# Sequential mutants of an antibody Fv against a CheW-like domain-containing protein

The target is a CheW-like domain-containing protein from *Acinetobacter wuhouensis*, possibly one domain of a longer chain.

Target sequence: MLVKDNFLGIIDQNDLCIQFMVNHDHSILVDIPIPELDGSYTKNTTLIGALQIVYELDAMIQIEDIDNLQFEKW

Starting antibody Fv, heavy chain then light chain, each numbered sequentially from its first residue: VH: QVQLKESGPGLVAPSQSLSITCTVSGFSLTDYRVNWIRQPPGKGLEWLGMIYSYGRTAYNSALKSRLSITKDNSKSQVFLKMNSLQTDDTARYYCARTNSIGSDDNYDVYWGQGTLVTVSA VL: DIQMTQTTSSLSASLGDRVTISCRASHDVVFLLNWYQQKPDGTLKLLIYYIDQLKSGVPSRFSGSGSGTDYSLTISNLEQEDVATYFCQQRRKTPYTFGGGTKLEIK

Here is the predicted structure of the unmutated complex.
């Protein structure tokens, strides 16, 4: 369950992580840290979009499966 | 405007292969999934498989050994190939666009008009 | 595989009636359930996505409901243009299976 200032993290078997945080406007920030690139793939989506991501993930996260990610350097 | 149109052979002999082309316009194949669905005359809809925006495929396990879905992004075409046709493969074949995972676009499913394929000796 | 069942294959009703078409899943599909309309000429369109979200341009007399494994499409105030076959589809897990369809006729 996601509420304001809460987040959910899912980690695959290669330690790749997808994080979900509730923004102030109730949209969901999706954040996939890539430490070797010193940055993250991110997007904002709806609750339904975030749940779609959660339920359609394979055991290995495929970044290309997720529409409209932007890369943001730290 | 989003459009999908199937083009197939019409009539195919048993044991031969089926090839159908879905030509799309109004969107990029790099942004959306394309599904293949068929409907035998007077029967329901059967999902055959899809190709993801990035090129991976998923197939109905009952048909996986006979199916191949590929695409050419630059030509806006998706291809369905089915081997070893039998008469019960007679159906109207549709392609349909669905959103990629977590899409920001308004949710929709756009269908082509379908193309009839008859498998007959 | 998730099996989708529409036990009513054919349904006859009068203009202005309210009808409900049922769809049952063998497994919980959470919210990933769509309804489609197929006109007699074979053309298909999305009516409802995510159980109860009405697609833009679809008349408000169409509504969806349900949870878990049990889902319904309701059409109030039937019109002649509603003569069609209606399919549910789950999109939780591949293969994205359809119900067998419910053919609606106006008597």
């Amino acid at each position: 369950m996601l509420v304001k200032d809460n987040f959910l993290g899912i980690i695959d078997q290669n330690d790749l992580c997808i994080q979900f945080m509730v923004n102030h406007d109730h949209s969901i920030l999706v954040d996939i840290p890539i430490p070797e690139l010193d940055g993250s793939y991110t997007k904002n989506t709806t609750l339904i979009g975030a749940l779609q991501i959660v339920y359609e993930l394979d055991a290995m996260i495929q970044i290309e499966d997720i529409d409209n990610l932007q890369f943001e350097k730290w | 405007q989003v459009q999908l149109k199937e083009s197939g052979p019409g009539l195919v002999a048993p044991s031969q292969s089926l090839s159908i082309t879905c030509t799309v316009s109004g969107f990029s194949l790099t942004d959306y999934r394309v599904n293949w669905i068929r409907q035998p005359p007077g029967k329901g809809l059967e999902w055959l498989g899809m190709i993801y925006s990035y090129g991976r495929t998923a197939y109905n396990s009952a048909l996986k050994s006979r199916l191949s879905i590929t695409k050419d992004n630059s030509k806006s075409q998706v291809f369905l190939k089915m081997n070893s046709l039998q008469t019960d493969d007679t159906a109207r074949y549709y392609c349909a666009r669905t959103n990629s995972i977590g899409s920001d676009d308004n949710y929709d499913v756009y269908w082509g008009q379908g193309t009839l394929v008859t498998v007959s000796a | 595989d998730i099996q989708m069942t529409q036990t009513t294959s054919s349904l006859s009703a009068s203009l202005g009636d309210r009808v409900t078409i049922s769809c049952r899943a063998s497994h919980d599909v959470v919210f990933l359930l769509n309804w489609y309309q197929q006109k007699p000429d074979g053309t298909l369109k999305l009516l409802i996505y995510y159980i109860d979200q009405l697609k833009s341009g679809v008349p408000s007399r169409f509504s969806g409901s349900g949870s878990g494994t049990d889902y319904s499409l309701t059409i109030s105030n039937l019109e002649q243009e509603d003569v069609a076959t209606y399919f549910c589809q789950q999109r939780r897990k591949t293969p994205y299976t359809f119900g067998g369809g419910t053919k609606l006729e106006i008597k």

Every structure and every effect on binding reported here is computed, taken from a structure prediction model's own assessment of the interface; nothing is measured.

1. The first mutant carries four heavy-chain replacements, D31N, Y52R, S100N and G102Y. With them installed, it is predicted to prove an inferior binder, and the starting design remains the template. Asp31 lies in CDR-H1, Tyr52 in CDR-H2, and Ser100 and Gly102 in CDR-H3. Neither the template nor the mutant settles into a placement on the target that can be trusted, so no contact can be assigned to any of these residues before or after the change. The loss therefore has no structural explanation.

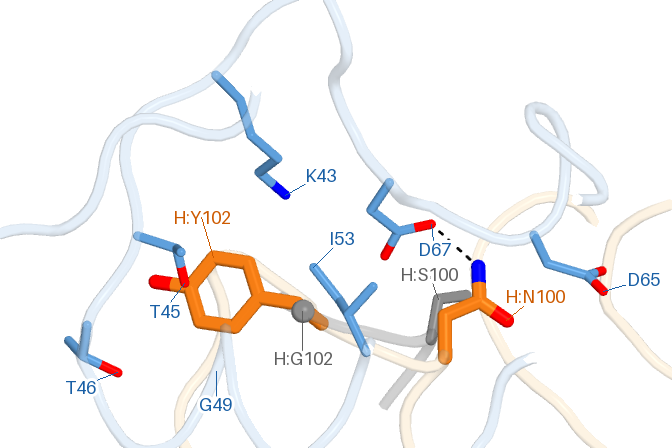
Heavy G102Y and S100N, with the old side chains in gray, the new ones in orange and target residues, among them Lys43, Thr45 and Asp67, in blue. In every panel, a dashed line is a polar contact in that particular model; the description keeps to bonds found in a majority of the models.

2. The second mutant carries heavy I101P and S103P, both in CDR-H3. Relative to the template, these replacements make the antibody a better predicted binder of the target, and the mutant becomes the new template. The interface is now resolved. The backbone of Pro101 hydrogen-bonds to target Thr45, and Pro103 packs against target Asn44 and Thr45, whereas Ile101 and Ser103 have no dependable contacts to compare. The compact, nonpolar ring of Pro103 probably suits this strand, but the two prolines arrive together and their shares cannot be separated.

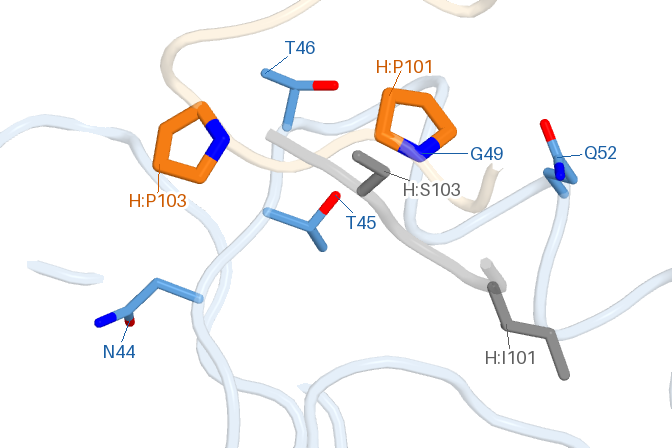
Heavy I101P and S103P, with the old binder laid onto the new pose, near target Asn44, Thr45 and Gln52.

3. Heavy R33T, Y54S and S100F make up the third mutant, which is flagged for a large predicted loss of affinity; the template is kept. In the template, Arg33 (CDR-H1) forms salt bridges with target Glu56 and Asp67, Tyr54 (CDR-H2) packs on Glu64 and bonds to the backbone of Leu69, and Ser100 (CDR-H3) hydrogen-bonds to Lys43 and packs on Asp67. None of these contacts can be assigned in the mutant. One likely contributor is Phe100, whose side chain cannot hydrogen-bond as serine does, though the three replacements are not tested apart.

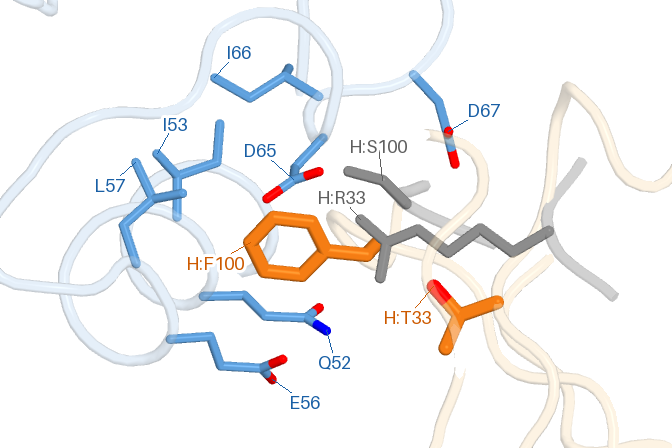
Heavy S100F and R33T, with target residues including Glu56, Asp65 and Asp67.

4. The fourth mutant combines heavy R56H, heavy N99Y and light Y50L. With these installed, it is predicted to prove a far inferior binder, and the template does not change. Heavy Arg56 (CDR-H2) forms a salt bridge with target Asp65 and packs on Gln62 and Glu64. The backbone of heavy Asn99 (CDR-H3) hydrogen-bonds to Gln52, while light Tyr50 (CDR-L2) packs on Ile48 and hydrogen-bonds to Gln52. The mutant has no reliable placement. Histidine is shorter than arginine and mostly uncharged, so a weakened attraction to Asp65 may be part of the cause.

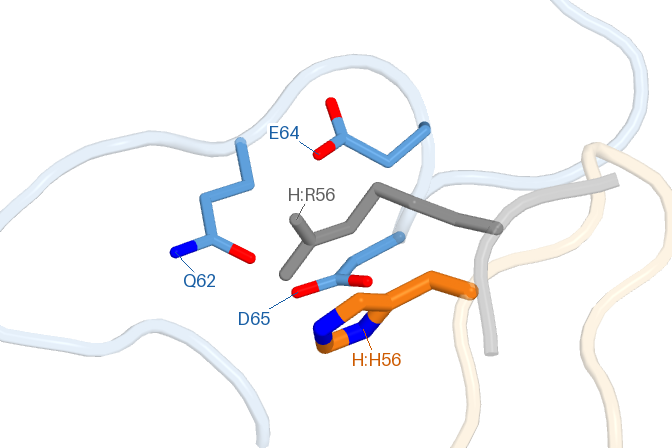
Heavy R56H, with target Gln62, Glu64 and Asp65.

5. Heavy D31S, S53G and S100T form the fifth mutant. Relative to the template, they make the antibody an equivalent binder by prediction, and the template stays in place. Asp31 only grazes target Asp67 and Asn68, whereas Ser31 hydrogen-bonds to Asn68 through both backbone and side chain. Gly53 (CDR-H2) gives up the serine's hydrogen bond to Asp67. Thr100 leaves Lys43 and Asp67, packing instead on Gly49 and Ile53 and hydrogen-bonding to Gln52, and Pro101 now also packs on Gly49. Gains and losses appear to offset each other.

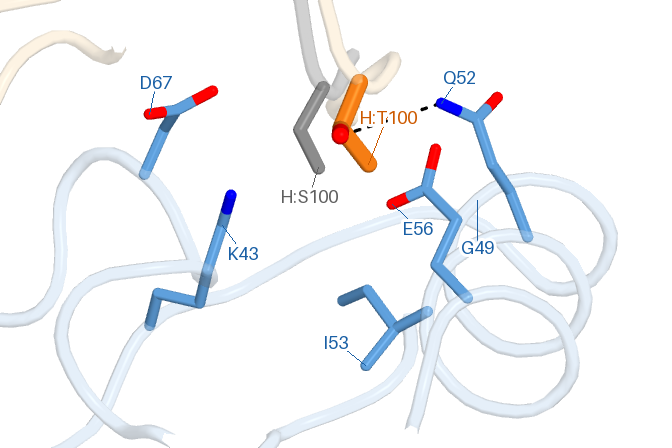
Heavy S100T, with target residues including Lys43, Gln52 and Asp67.

6. The sixth mutant carries heavy R33K, heavy Y52I, light L32H and light Y50H. It is flagged for a large predicted loss of affinity, and the template is retained. In the template, heavy Arg33 is salt-bridged to target Glu56 and Asp67, heavy Tyr52 packs on Asp65, light Leu32 (CDR-L1) packs on Gln52, and light Tyr50 contacts Ile48 and Gln52. No trustworthy contacts replace them. Lys33 keeps the positive charge, so loss of charge there is an unlikely explanation; the contacts do not show which replacement does the harm.

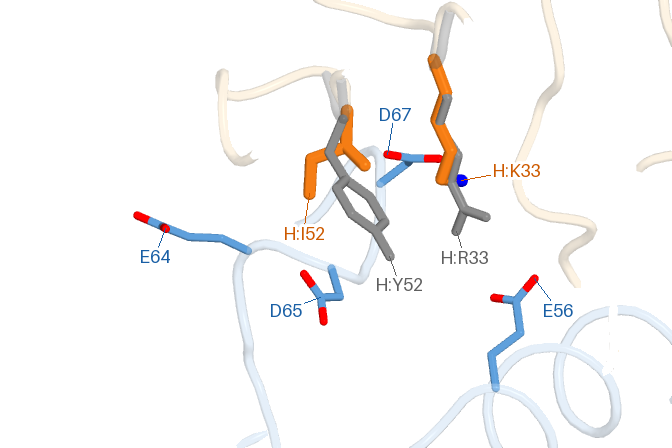
Heavy R33K and Y52I, laid onto the earlier design's pose, with target Glu56, Glu64, Asp65 and Asp67.

7. Heavy D31N, S53G and S100K join light R91F in the seventh mutant. With all four installed, it is predicted to prove an inferior binder, and the template carries over. Heavy Ser100 hydrogen-bonds to target Lys43 and packs on Asp67, heavy Ser53 bonds to Asp67, and heavy Asp31 lies at the edge of the contact. Light Arg91 (CDR-L3) has no consistent partner on the target. The mutant's placement is unreliable. Lys100 brings a positive charge close to the target's own Lys43, and repulsion between them may contribute.

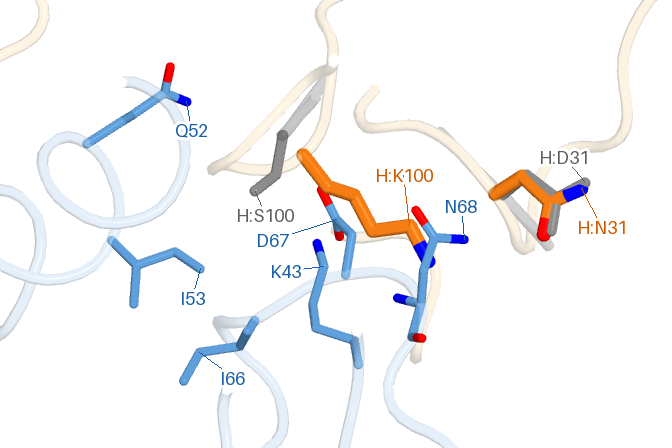
Heavy S100K and D31N, laid onto the earlier design's pose, with target residues including Lys43, Asp67 and Asn68.

8. The eighth mutant carries heavy Y52R, Y54S and S100H. Relative to the template, these make the antibody a far better predicted binder of the target, and the mutant becomes the new template. Arg52 still packs on target Asp65 and adds a salt bridge to it. Ser54 remains against Glu64 and hydrogen-bonds to its backbone, giving up tyrosine's bond to Leu69. His100 packs on Ile53 and Ile66 and hydrogen-bonds to Glu56 and to the backbone of Asp67. The pairing of opposite charges at Arg52 plausibly helps, but the gain belongs to the three replacements jointly.

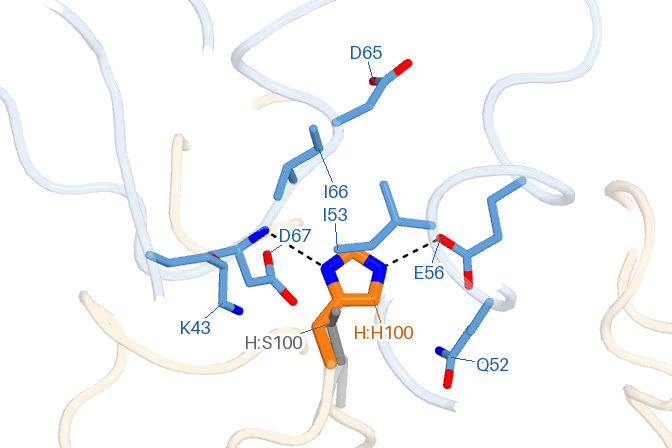
Heavy S100H, with target residues including Ile53, Glu56, Ile66 and Asp67.

9. Heavy R33K, heavy P101T, light F31L and light L32F form the ninth mutant, flagged for a large predicted loss of affinity. The template is unchanged. Before replacement, light Phe31 (CDR-L1) packs on target Ile48, Leu51, Gln52 and Tyr55, light Leu32 packs on Gln52, and the backbone of heavy Pro101 bonds to Thr45 while its ring packs on Gly49. Heavy Arg33 holds Glu56 and Asp67. The mutant offers no dependable contacts in return. Leucine is smaller than phenylalanine and not aromatic, so Leu31 probably covers the helix less well.

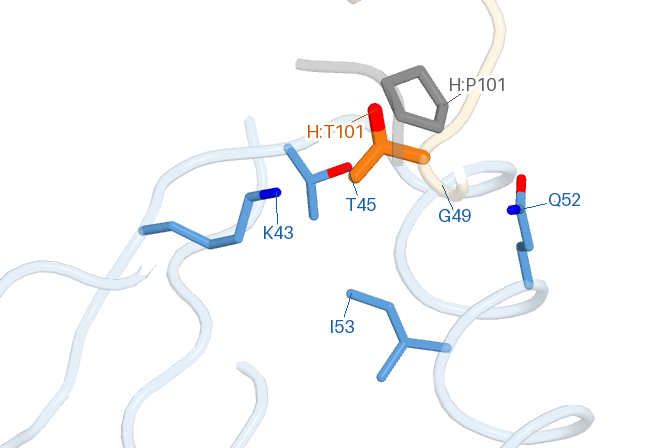
Heavy P101T, laid onto the earlier design's pose, with target residues including Thr45, Gly49 and Gln52.

10. The tenth mutant carries light L32A and R92K. With these installed, it is predicted to prove an inferior binder, and the template holds. Leu32 packs on target Gln52, but Ala32 makes no consistent contact, presumably because its side chain is too small. Arg92 (CDR-L3) packs on Tyr55 and hydrogen-bonds to its backbone; Lys92 keeps only the packing. Contacts also shift on the heavy chain, where Arg33 no longer packs on Asp67 and Ser53 loses its bond to the backbone of Asn68.

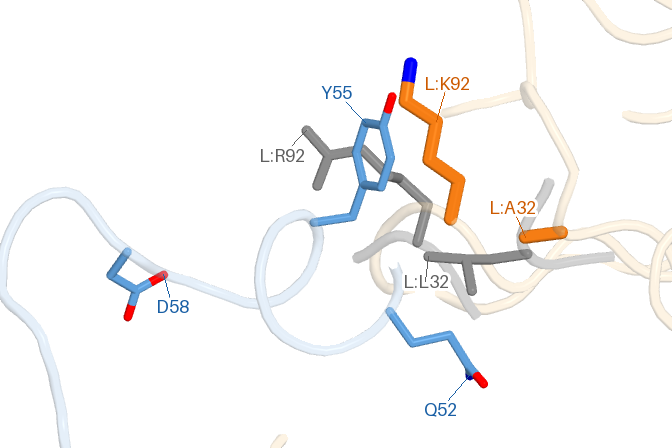
Light R92K and L32A, with target Gln52, Tyr55 and Asp58.

11. Heavy S53N, P103G and Y107F accompany light V30F in the eleventh mutant. Relative to the template, they make the antibody a far poorer predicted binder, and the template remains. Pro103 packs on target Ser27, Asn44 and Thr45, while Gly103, lacking a side chain, merely brushes Lys43 and Thr45; this is a likely part of the loss. Asn53 keeps some contact with Asp67 and Asn68 but makes fewer hydrogen bonds. Tyr107 (CDR-H3) packs on Gln52, and Phe107 does not. Light Phe30 stays on Tyr55, as Val30 does.

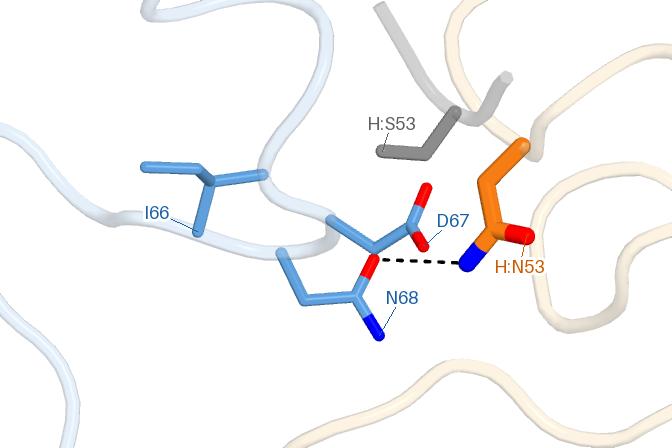
Heavy S53N, with target Ile66, Asp67 and Asn68.

12. The twelfth mutant carries heavy D31L, heavy H100V, light F31D and light R92H, and is flagged for a large predicted loss of affinity. The template is kept. Val100 packs on target Gly49 and Ile53 but loses histidine's hydrogen bonds to Glu56 and the backbone of Asp67. Light Asp31 abandons all four residues that Phe31 covers, a plausible result of placing a small charged group where a broad aromatic one packs. Heavy Leu31 still touches Asn68, and light His92 keeps arginine's contacts with Tyr55, so neither shows an obvious local defect.

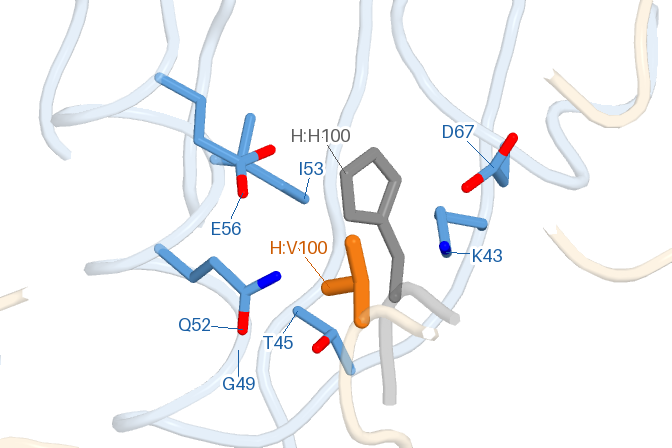
Heavy H100V, with target residues including Gly49, Ile53, Glu56 and Asp67.

13. Heavy R52L, N99I and G102E make up the thirteenth mutant. With these installed, it is predicted to prove a far inferior binder, and the template stands. Arg52 packs on target Asp65 and forms a salt bridge with it, which uncharged leucine cannot do; this probably accounts for some of the loss. The backbone of Asn99 hydrogen-bonds to Gln52, and Gly102 lies lightly against Asn44, Thr45 and Thr46. The mutant has no trustworthy placement, so the effects of Ile99 and Glu102 remain unresolved.

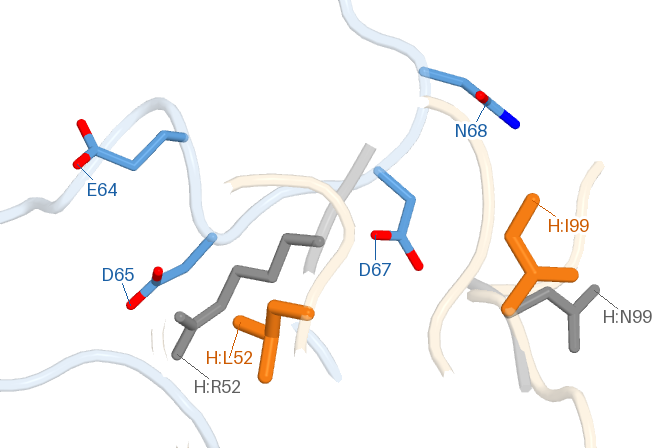
Heavy R52L and N99I, with target Glu64, Asp65, Asp67 and Asn68.

14. The fourteenth mutant carries heavy R33T, heavy S53G, light V30A and light R91F. Relative to the template, these make the antibody a better predicted binder of the target, and the mutant becomes the new template. Thr33 gives up arginine's salt bridges to target Glu56 and Asp67 but hydrogen-bonds to Asp67 through backbone and side chain. Gly53 retains a backbone bond to Asp67, and light Ala30 still packs on Tyr55. Light Phe91 packs on Gln52, where Arg91 has no consistent contact; its nonpolar ring may favor this packing, though no replacement is isolated.

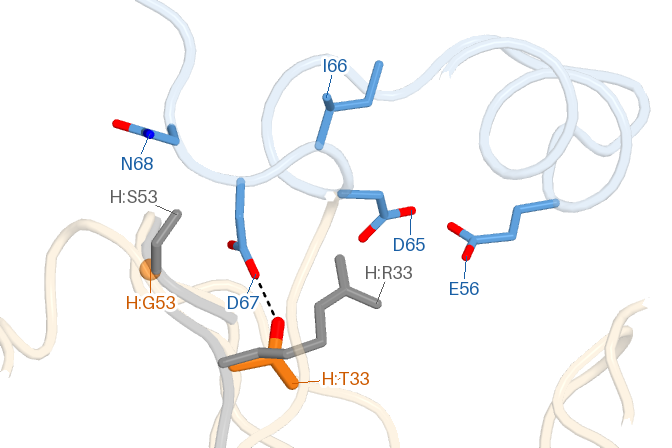
Heavy R33T and S53G, with target residues including Glu56, Asp65 and Asp67.

15. Heavy D31K, heavy Y32K and light F91L form the fifteenth mutant, flagged for a large predicted loss of affinity; the template is not replaced. Lys31 still packs on target Asn68, and Lys32 grazes Asp67 much as Tyr32 does. However, Thr33 and Gly53 both lose their hydrogen bonds to Asp67. Light Leu91 no longer packs on Gln52, perhaps because it lacks the flat aromatic ring of phenylalanine. These contacts do not show how much each replacement contributes.

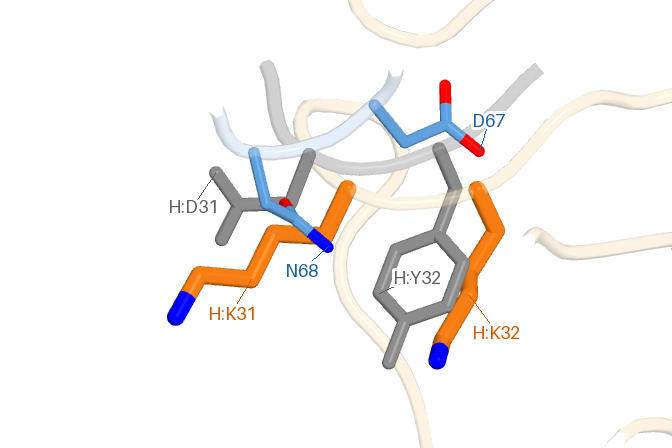
Heavy D31K and Y32K, with target Asp67 and Asn68.

The fourteenth mutant is the best design overall, and is predicted to bind far better than the starting antibody.

Final sequence, heavy chain then light chain: VH: QVQLKESGPGLVAPSQSLSITCTVSGFSLTDYTVNWIRQPPGKGLEWLGMIRGSGRTAYNSALKSRLSITKDNSKSQVFLKMNSLQTDDTARYYCARTNHPGPDDNYDVYWGQGTLVTVSA VL: DIQMTQTTSSLSASLGDRVTISCRASHDVAFLLNWYQQKPDGTLKLLIYYIDQLKSGVPSRFSGSGSGTDYSLTISNLEQEDVATYFCQQFRKTPYTFGGGTKLEIK

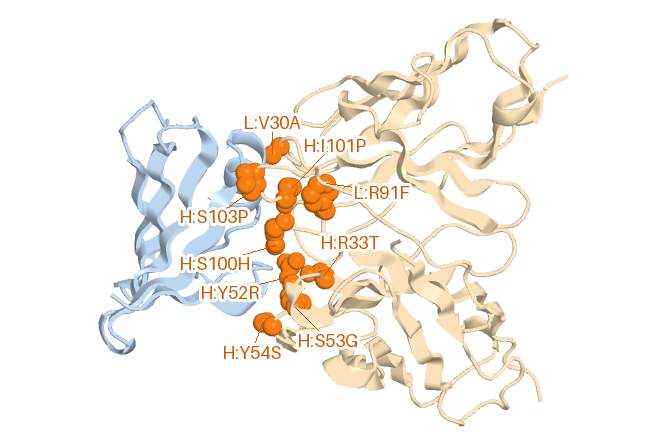
The whole final complex, with the target in pale blue, the binder in pale orange and the side chains that differ from the start as orange spheres.

**What this target wants from a binder**

The predictions favor positive charge from CDR-H2 against the target's acidic stretch, Glu64 to Asp67. Heavy Arg52 and Arg56 both pair with Asp65, and mutants with Leu52 or His56 fare far worse, although other replacements accompany each. Heavy position 33 does not need arginine: threonine serves in the best design, while lysine appears only in losing mutants. Small residues suit heavy positions 53 and 54 there.

In CDR-H3, the predictions favor histidine at position 100, which can both pack and hydrogen-bond. Threonine is neutral in an earlier template, and phenylalanine, lysine and valine occur only in losing mutants. Prolines at 101 and 103 suit the strand around Asn44 and Thr45.

On the light chain, the helix from Ile48 to Tyr55 favors aromatic residues at positions 31, 50 and 91, leucine at 32 and arginine at 92. The changes best avoided are a charged or smaller residue at light 31, and alanine, histidine or phenylalanine at light 32. Because most of these replacements are tested in groups, each preference remains provisional.